# Mutating a minibinder against a Nitrospinota helicase

Target, a helicase from Nitrospinota (possibly one domain of it): MPRVLKFKVNIETGKQGPNETVNFCFNNHKMPFENVIGSNESDAIFEGSFDVNSFAHSLTLVGPEKGKWDVEKVTVDYECEGEEPYVVKWGAVTLDETTEMNLWQDPPAPMFDV

Starting minibinder: SLLIRRKFYRAFKRLARLMAKDPKTQFASVLGFISDSFKEHLEHAFEEAARKKKSRKELNKAIDEVYEWSYKKLEKALKSYLKDKKAKGLLNN

Computed backbone of the complex, before any changes:
């Protein structure tokens, strides 16, 4: 189980943008992003990060409190202890107040067997 | 050292008192995150010391490091909470 030092997101919002505080849920703790640039308004780009320095059990993007959020693309930059930085991309999903989107993926295996 | 450990407990207690008076704040979960992270890192430090047969001095250094960055995380959480509360309080005046 890797220790995540920090992660950074870039989130592209489609037509339905709730324009709310953007939260993630790490190890069942719902928290707002830090170092926020932009918003989750309609057709906007949101960037945020969090200095975690903790062992990853789960990580999700939390749906809006009201209405719907058309998430078109999420790019996550992970920095894990003892690993090379890596990027995970997630496709489109529409979130609401009852849903969350998985952001977590373990570091990739070494690329020796191409 | 005993100094960083005292700083941690004092800061934790202060933030816990604030969250008790403001239980609906989004920062209540941040305190829970710091508490769980602290416990897990402390356990990891003891387990790693046993596995690698670290000296008592090496173990105490690892423990102090867990206290230090947990304390720094508490300070950042407190600053963020007070900033958020000030912004909301200004809207009510």

All structures and effects on binding are computed predictions, presumably reasonable but not measured.

## Round 1: F33Q/E40S

F33Q/E40S appears strongly detrimental to predicted binding. In the starting design, Phe33 on binder helix 2 sits among target Phe26, His29, Met31, Phe50, Val52 and Ser54, while binder Glu40 lies against target Phe55 and hydrogen bonds to His57. The variant cannot be placed reliably on the target. Glutamine plausibly suits the largely hydrophobic pocket poorly, though either mutation could be responsible. The starting design stays.

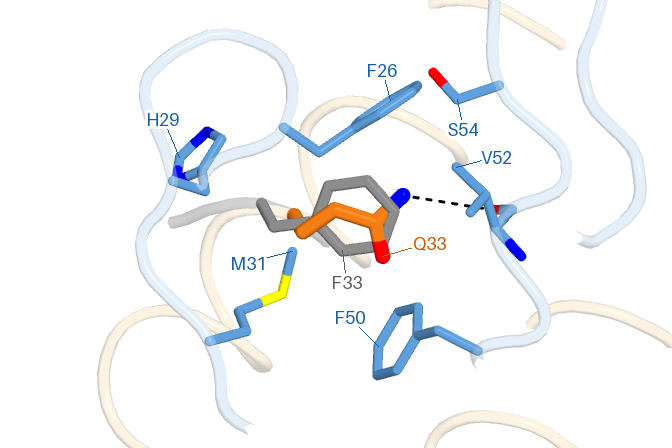
F33Q, with the old side chain in gray, the new one in orange, and target Phe26, His29, Met31, Phe50, Val52 and Ser54 in blue. These views use one predicted model apiece and draw its polar contacts as dashes; the text counts only contacts that most of the models share.

## Round 2: F33M/K76N

As far as modelled binding goes, F33M/K76N is detrimental. Methionine keeps position 33 hydrophobic but lacks the flat, rigid ring. On helix 3, asparagine removes the charge with which Lys76 forms salt bridges to target Glu34 and Asp51. Both losses could matter, and no dependable complex emerges to distinguish them. Neither mutation is kept.

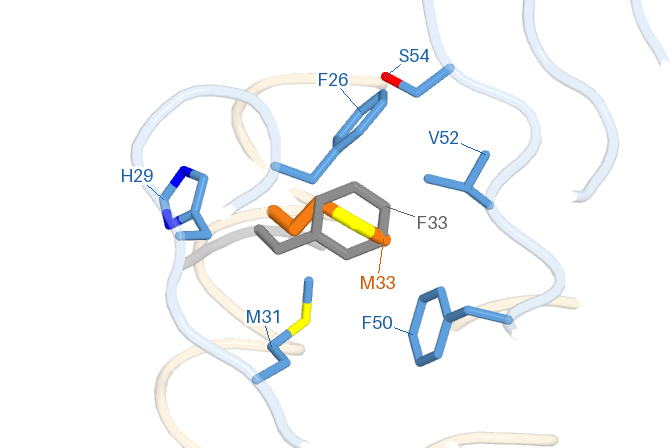
F33M beside target Phe26, His29, Met31 and Phe50.

## Round 3: F33V/K76R

Flagging F33V/K76R: predicted to bind far more loosely than the starting design. The binder's placement is again uncertain. Arginine preserves the positive charge at 76, so suspicion falls on valine, which is much smaller than phenylalanine and less favorable in a helix. The pair is dropped.

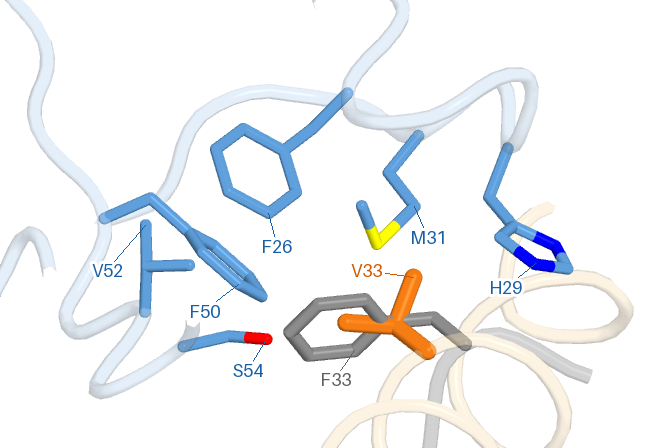
F33V with target Phe26, Met31, Phe50 and Val52.

## Round 4: S37N

With S37N, binding is expected to stay about level with the starting design. Ser37 on helix 2 hydrogen bonds to target Ser54, whereas asparagine only grazes target Val52, Asn53 and Ser54. Binder Phe33 and His41 lose their packing against Ser54, but Glu40 moves its hydrogen bond there from target His57, which may compensate. Ser37 stays.

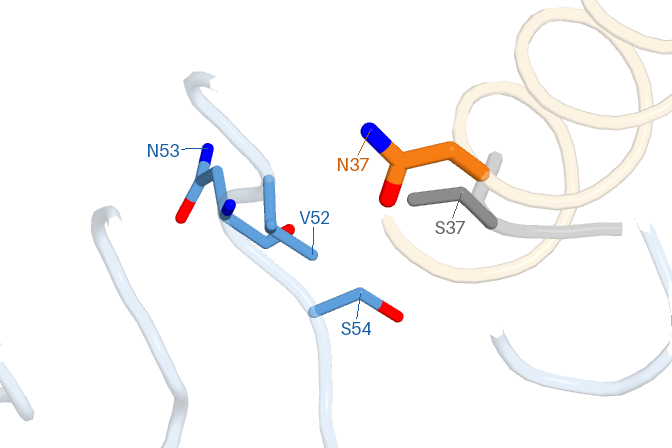
S37N next to target Val52, Asn53 and Ser54.

## Round 5: D36E

Provided D36E is present, the binder's predicted hold remains much the same. Both acids hydrogen bond from helix 2 to target His29, so the extra methylene seems tolerated. Binder His41 trades packing on target Phe55 for Asn53, and the hydrogen bonds from binder Ser37 and Glu40 drop out without evident net cost. Asp36 stays.

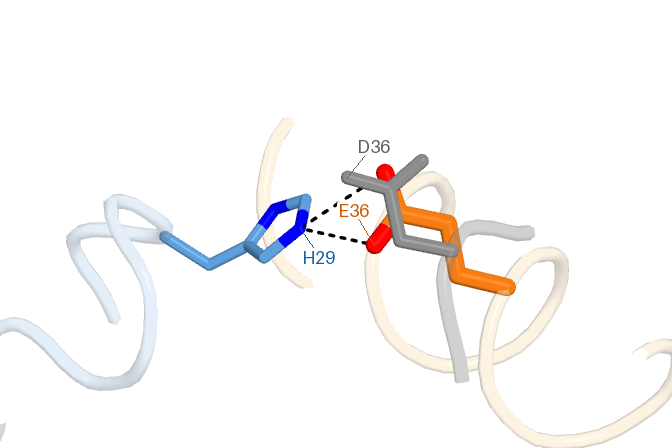
D36E and target His29.

## Round 6: F33L/E40N

Change: F33L/E40N. Predicted verdict: strongly destabilizing for binding. No trustworthy bound structure is available, so the explanation rests on chemistry. Leucine may not fill the pocket as the aromatic ring does, and asparagine is shorter than glutamate and uncharged. The starting design remains the best design so far.

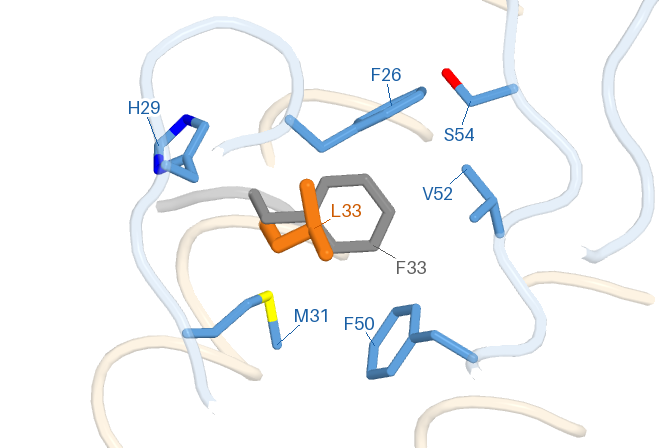
F33L with target Phe26, His29, Met31 and Phe50.

## Round 7: E47A/K73M

E47A/K73M appears strongly beneficial to predicted binding. Lys73 on helix 3 rests against target Phe50 and hydrogen bonds to the backbone of target Asp51. Methionine gives up that bond but keeps the packing, perhaps avoiding the cost of a partly buried charge. Position 47 on helix 2 makes no lasting target contact before or after, though alanine may steady the helix. The two contributions cannot be separated, and both mutations are carried forward.

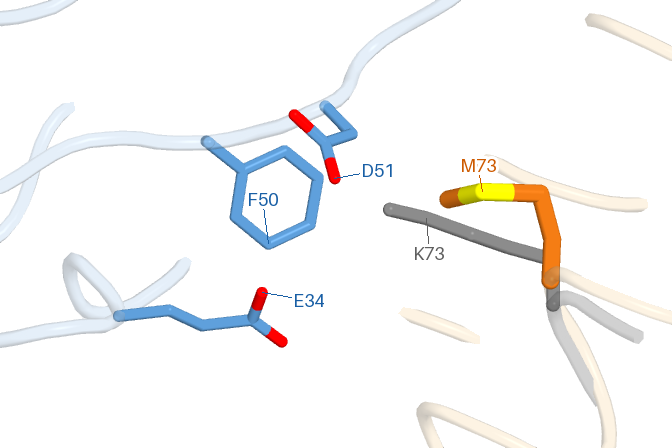
K73M near target Glu34, Phe50 and Asp51.

## Round 8: E40W/H41Q

For computed binding to the target, E40W/H41Q is highly detrimental. In the best design so far, Glu40 lies against target Phe55 and His57 and hydrogen bonds to the latter, while tryptophan finds no stable contact. Its helix 2 neighbor His41 packs against target Arg3, Ser54 and Phe55 and bonds to the Asn53 backbone. Glutamine keeps that bond and adds another to Asn53, but loses the packing.

Binder Phe33, Ser37 and Lys76 also each lose a contact, suggesting a wider disturbance. Both mutations are discarded.

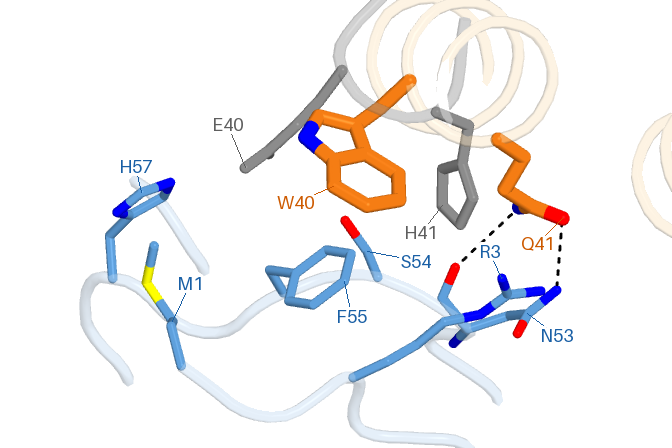
E40W/H41Q with target Arg3, Asn53, Ser54, Phe55 and His57.

## Round 9: S37A

Flagging S37A: probably looser than the best design so far, according to the prediction. Removing the hydroxyl removes the hydrogen bond to target Ser54, which alanine merely brushes. Binder His41 also comes off target Phe55. With no new contact to offset them, these losses plausibly explain the decline. The mutation is not kept in this round.

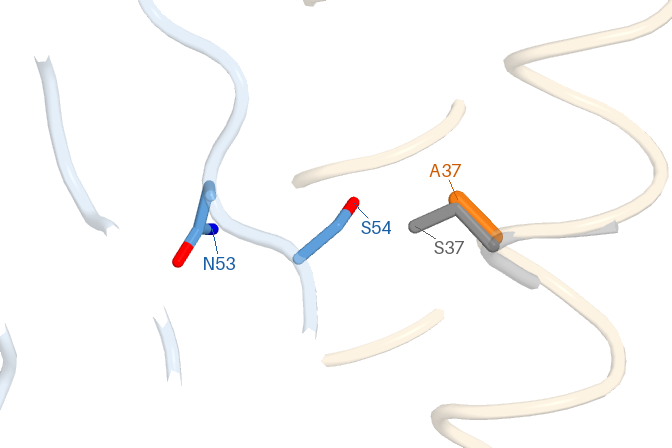
S37A beside target Asn53 and Ser54.

## Round 10: E40I

Once E40I is introduced, binding is expected to fall sharply relative to the best design so far. Isoleucine still meets target Phe55 but neither packs against His57 nor hydrogen bonds to it. Hydrophobic contact with Phe55 alone seems insufficient, since glutamate offers both a carbon stem for packing and a polar tip. Glu40 stays.

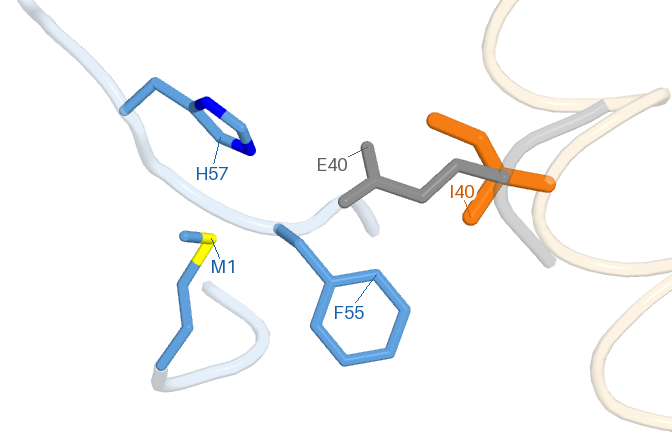
E40I with target Met1, Phe55 and His57.

## Round 11: Q26S/M73L

With Q26S/M73L present, the binder's modelled grip loosens. Gln26, in a binder loop, rests on target Pro32, while the shorter serine only skims Lys30 and Pro32. Leucine at 73 loses target Phe50 and makes only glancing contact with Asp51 and Val52. Binder Phe33 also loses Phe50, and binder His41 loses target Arg3. Reduced reach at either mutated position could be the cause, and neither change is kept.

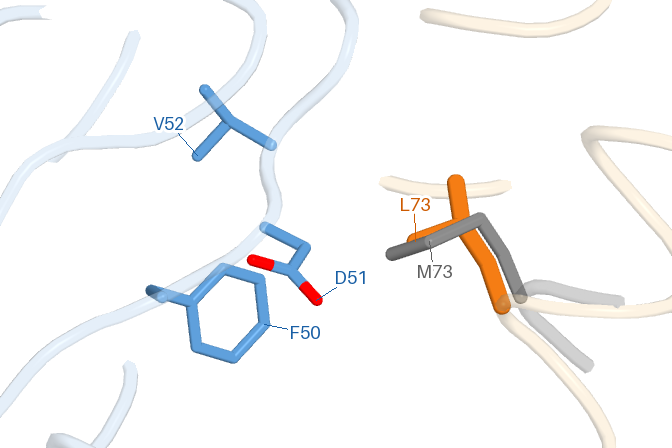
M73L near target Phe50, Asp51 and Val52.

## Round 12: F27Y/F33I

Change: F27Y/F33I. Computed verdict: severely destabilizing for binding. Of the six target residues around Phe33, isoleucine packs against only His29. Earlier in helix 2, tyrosine loses the contact Phe27 makes with target Pro32. Hydrogen bonds from binder Ser37 and His41 disappear too, as does the salt bridge from Lys76 to target Glu34. The underfilled pocket is the likeliest cause, though it is not isolated. The pair is dropped.

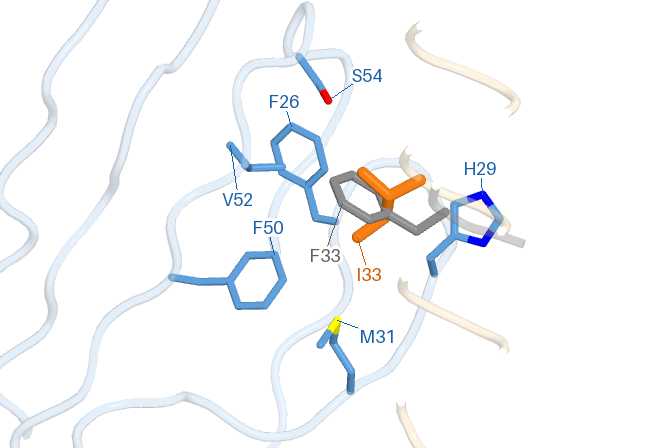
F33I with target Phe26, His29, Met31, Phe50, Val52 and Ser54.

## Round 13: F27V

F27V appears inconsequential for predicted binding. Valine gives up the contact with target Pro32, while binder Phe33 loses target Phe50 and Lys76 loses its salt bridge to target Asp51. The Phe27 contact thus seems dispensable, which points further toward position 33 as the problem in round 12. With nothing gained, Phe27 stays.

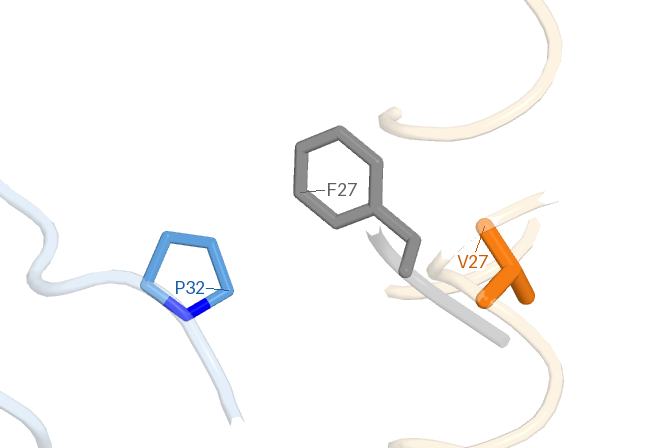
F27V and target Pro32.

## Round 14: E40R

As far as predicted binding goes, E40R is very detrimental. Arginine keeps both the packing and a hydrogen bond with target His57 but loses Phe55, and binder Asp36 loses its bond to target His29. Isoleucine retained only Phe55 and arginine retains only His57, suggesting that this position needs to engage both. The reversed charge may also hurt. Glu40 is retained.

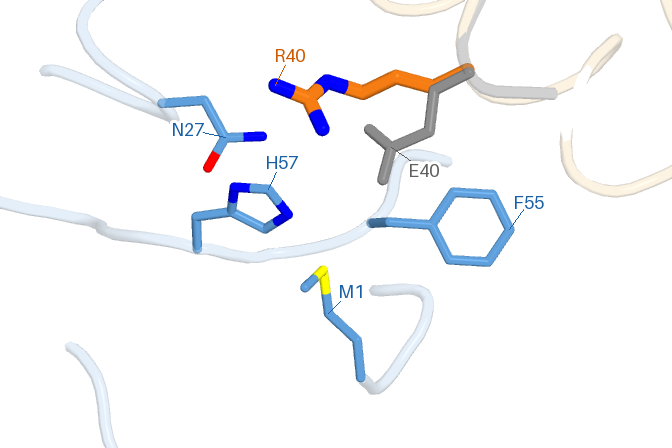
E40R with target Met1, Asn27, Phe55 and His57.

## Round 15: F33K/E40Y

Flagging F33K/E40Y: expected to be far looser than the best design so far. The variant has no reliable bound arrangement from which to read contacts. Lysine would bring a charge into the hydrophobic pocket, and tyrosine would replace a flexible acid with a bulky ring. Either could be costly, and neither is carried forward.

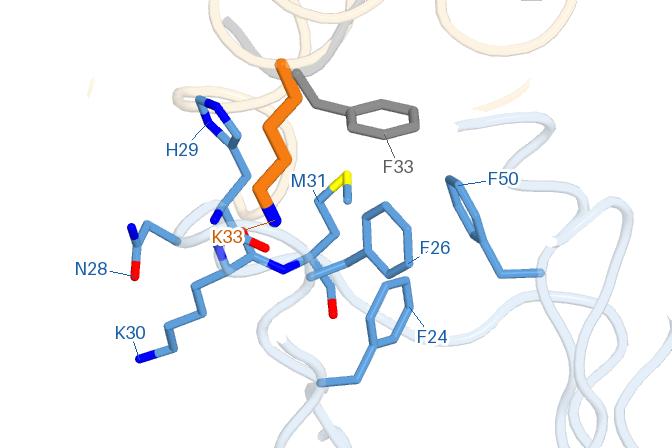
F33K, with the variant laid onto the earlier design's pose, near target Phe24, Phe26, His29, Met31 and Phe50.

## Round 16: H41N

With H41N, binding is expected to increase relative to the best design so far. Asparagine keeps the hydrogen bond to the backbone of target Asn53. It gives up histidine's packing against target Arg3, Ser54 and Phe55, and gains a hydrogen bond to Arg3. A compact amide that both donates and accepts may match these polar loop groups better than the ring does. H41N is carried forward.

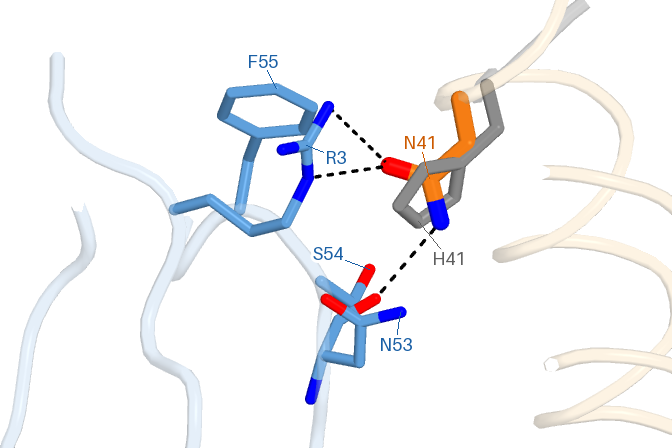
H41N among target Arg3, Asn53, Ser54 and Phe55.

## Round 17: S37A/W69V

Provided S37A/W69V is present, the binder's hold is predicted to tighten. Alanine again forfeits the hydrogen bond to target Ser54, while valine on helix 3 lies against target Asn53 as tryptophan did. Elsewhere, binder Gln26 and Phe27 pick up packing with target Pro32, and binder Ser29 with target His29.

Smaller side chains may let the binder settle differently. S37A alone was unfavorable in round 9, but that was before H41N, so the gain cannot be assigned to W69V alone. Both mutations are carried forward.

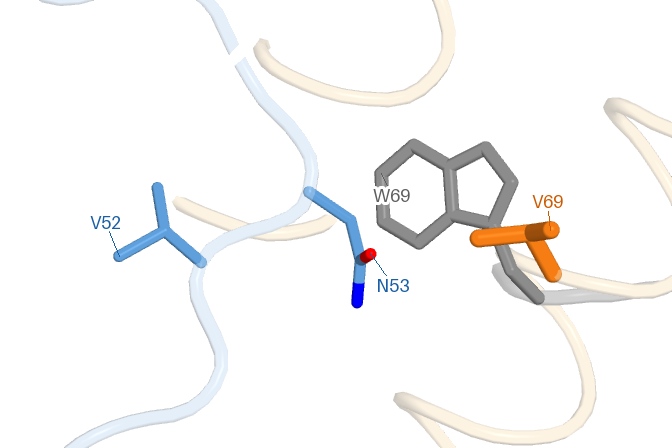
W69V beside target Val52 and Asn53.

## Round 18: A11L/K83A

Change: A11L/K83A. Predicted verdict: neutral for binding. Neither position 11 on helix 1 nor position 83 on helix 3 touches the target consistently, before or after. Binder Phe27 and Ser29 lose their packing on target Pro32 and His29, respectively, without apparent penalty. The pair is not kept.

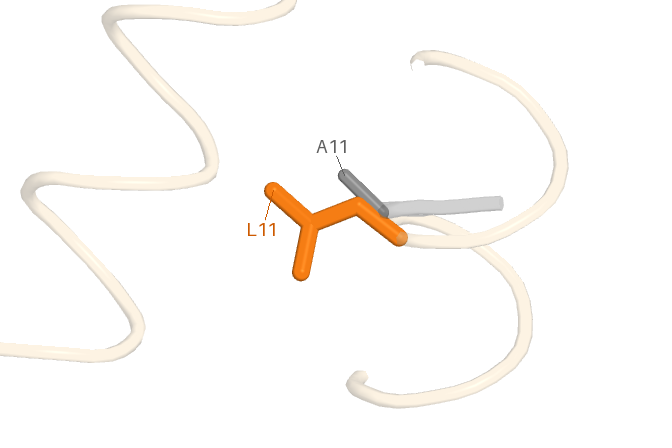
A11L, with no target residue close enough to be drawn.

## Best design overall

The round 17 design carries S37A/H41N/E47A/W69V/K73M and is predicted to bind far better than the start, with a confidently modelled interface.

Final sequence: SLLIRRKFYRAFKRLARLMAKDPKTQFASVLGFISDAFKENLEHAFAEAARKKKSRKELNKAIDEVYEVSYKMLEKALKSYLKDKKAKGLLNN

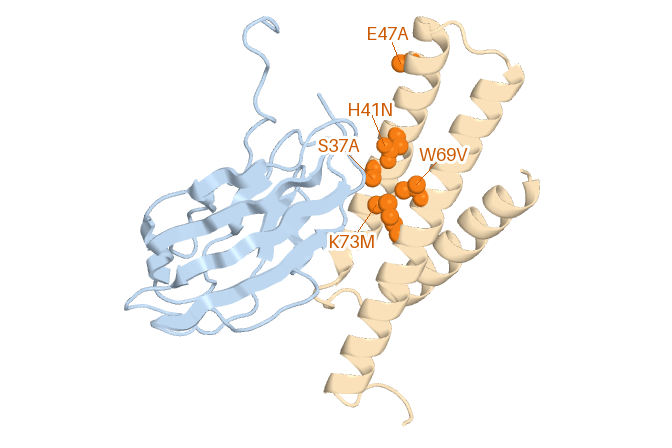
The final complex, with the target in pale blue, the binder in pale orange and the side chains that differ from the start as orange spheres.

## What this target wants from a binder

The predictions favor phenylalanine at binder position 33, filling the pocket formed by target Phe26, His29, Met31, Phe50 and Val52. They also favor glutamate at 40, spanning target Phe55 and His57, and asparagine at 41, linking target Arg3 and the Asn53 backbone.

Methionine at 73 is favored together with alanine at 47, although neither has a steady target contact in the final complex. Valine at 69 and alanine at 37 are likewise supported only as a pair. Around this core, binder Val30 and His44 cover target Met31 and Phe55, an acid of either length at 36 bonds to target His29, and Lys76 pairs with target Glu34 and Asp51. Position 27 tolerates the loss of its ring.

The predictions argue against aliphatic, polar or charged replacements for Phe33, though each was tested alongside another mutation. They also disfavor isoleucine or arginine at 40, serine at 26 combined with leucine at 73, and, at least beside His41, removing the Ser37 hydroxyl on its own.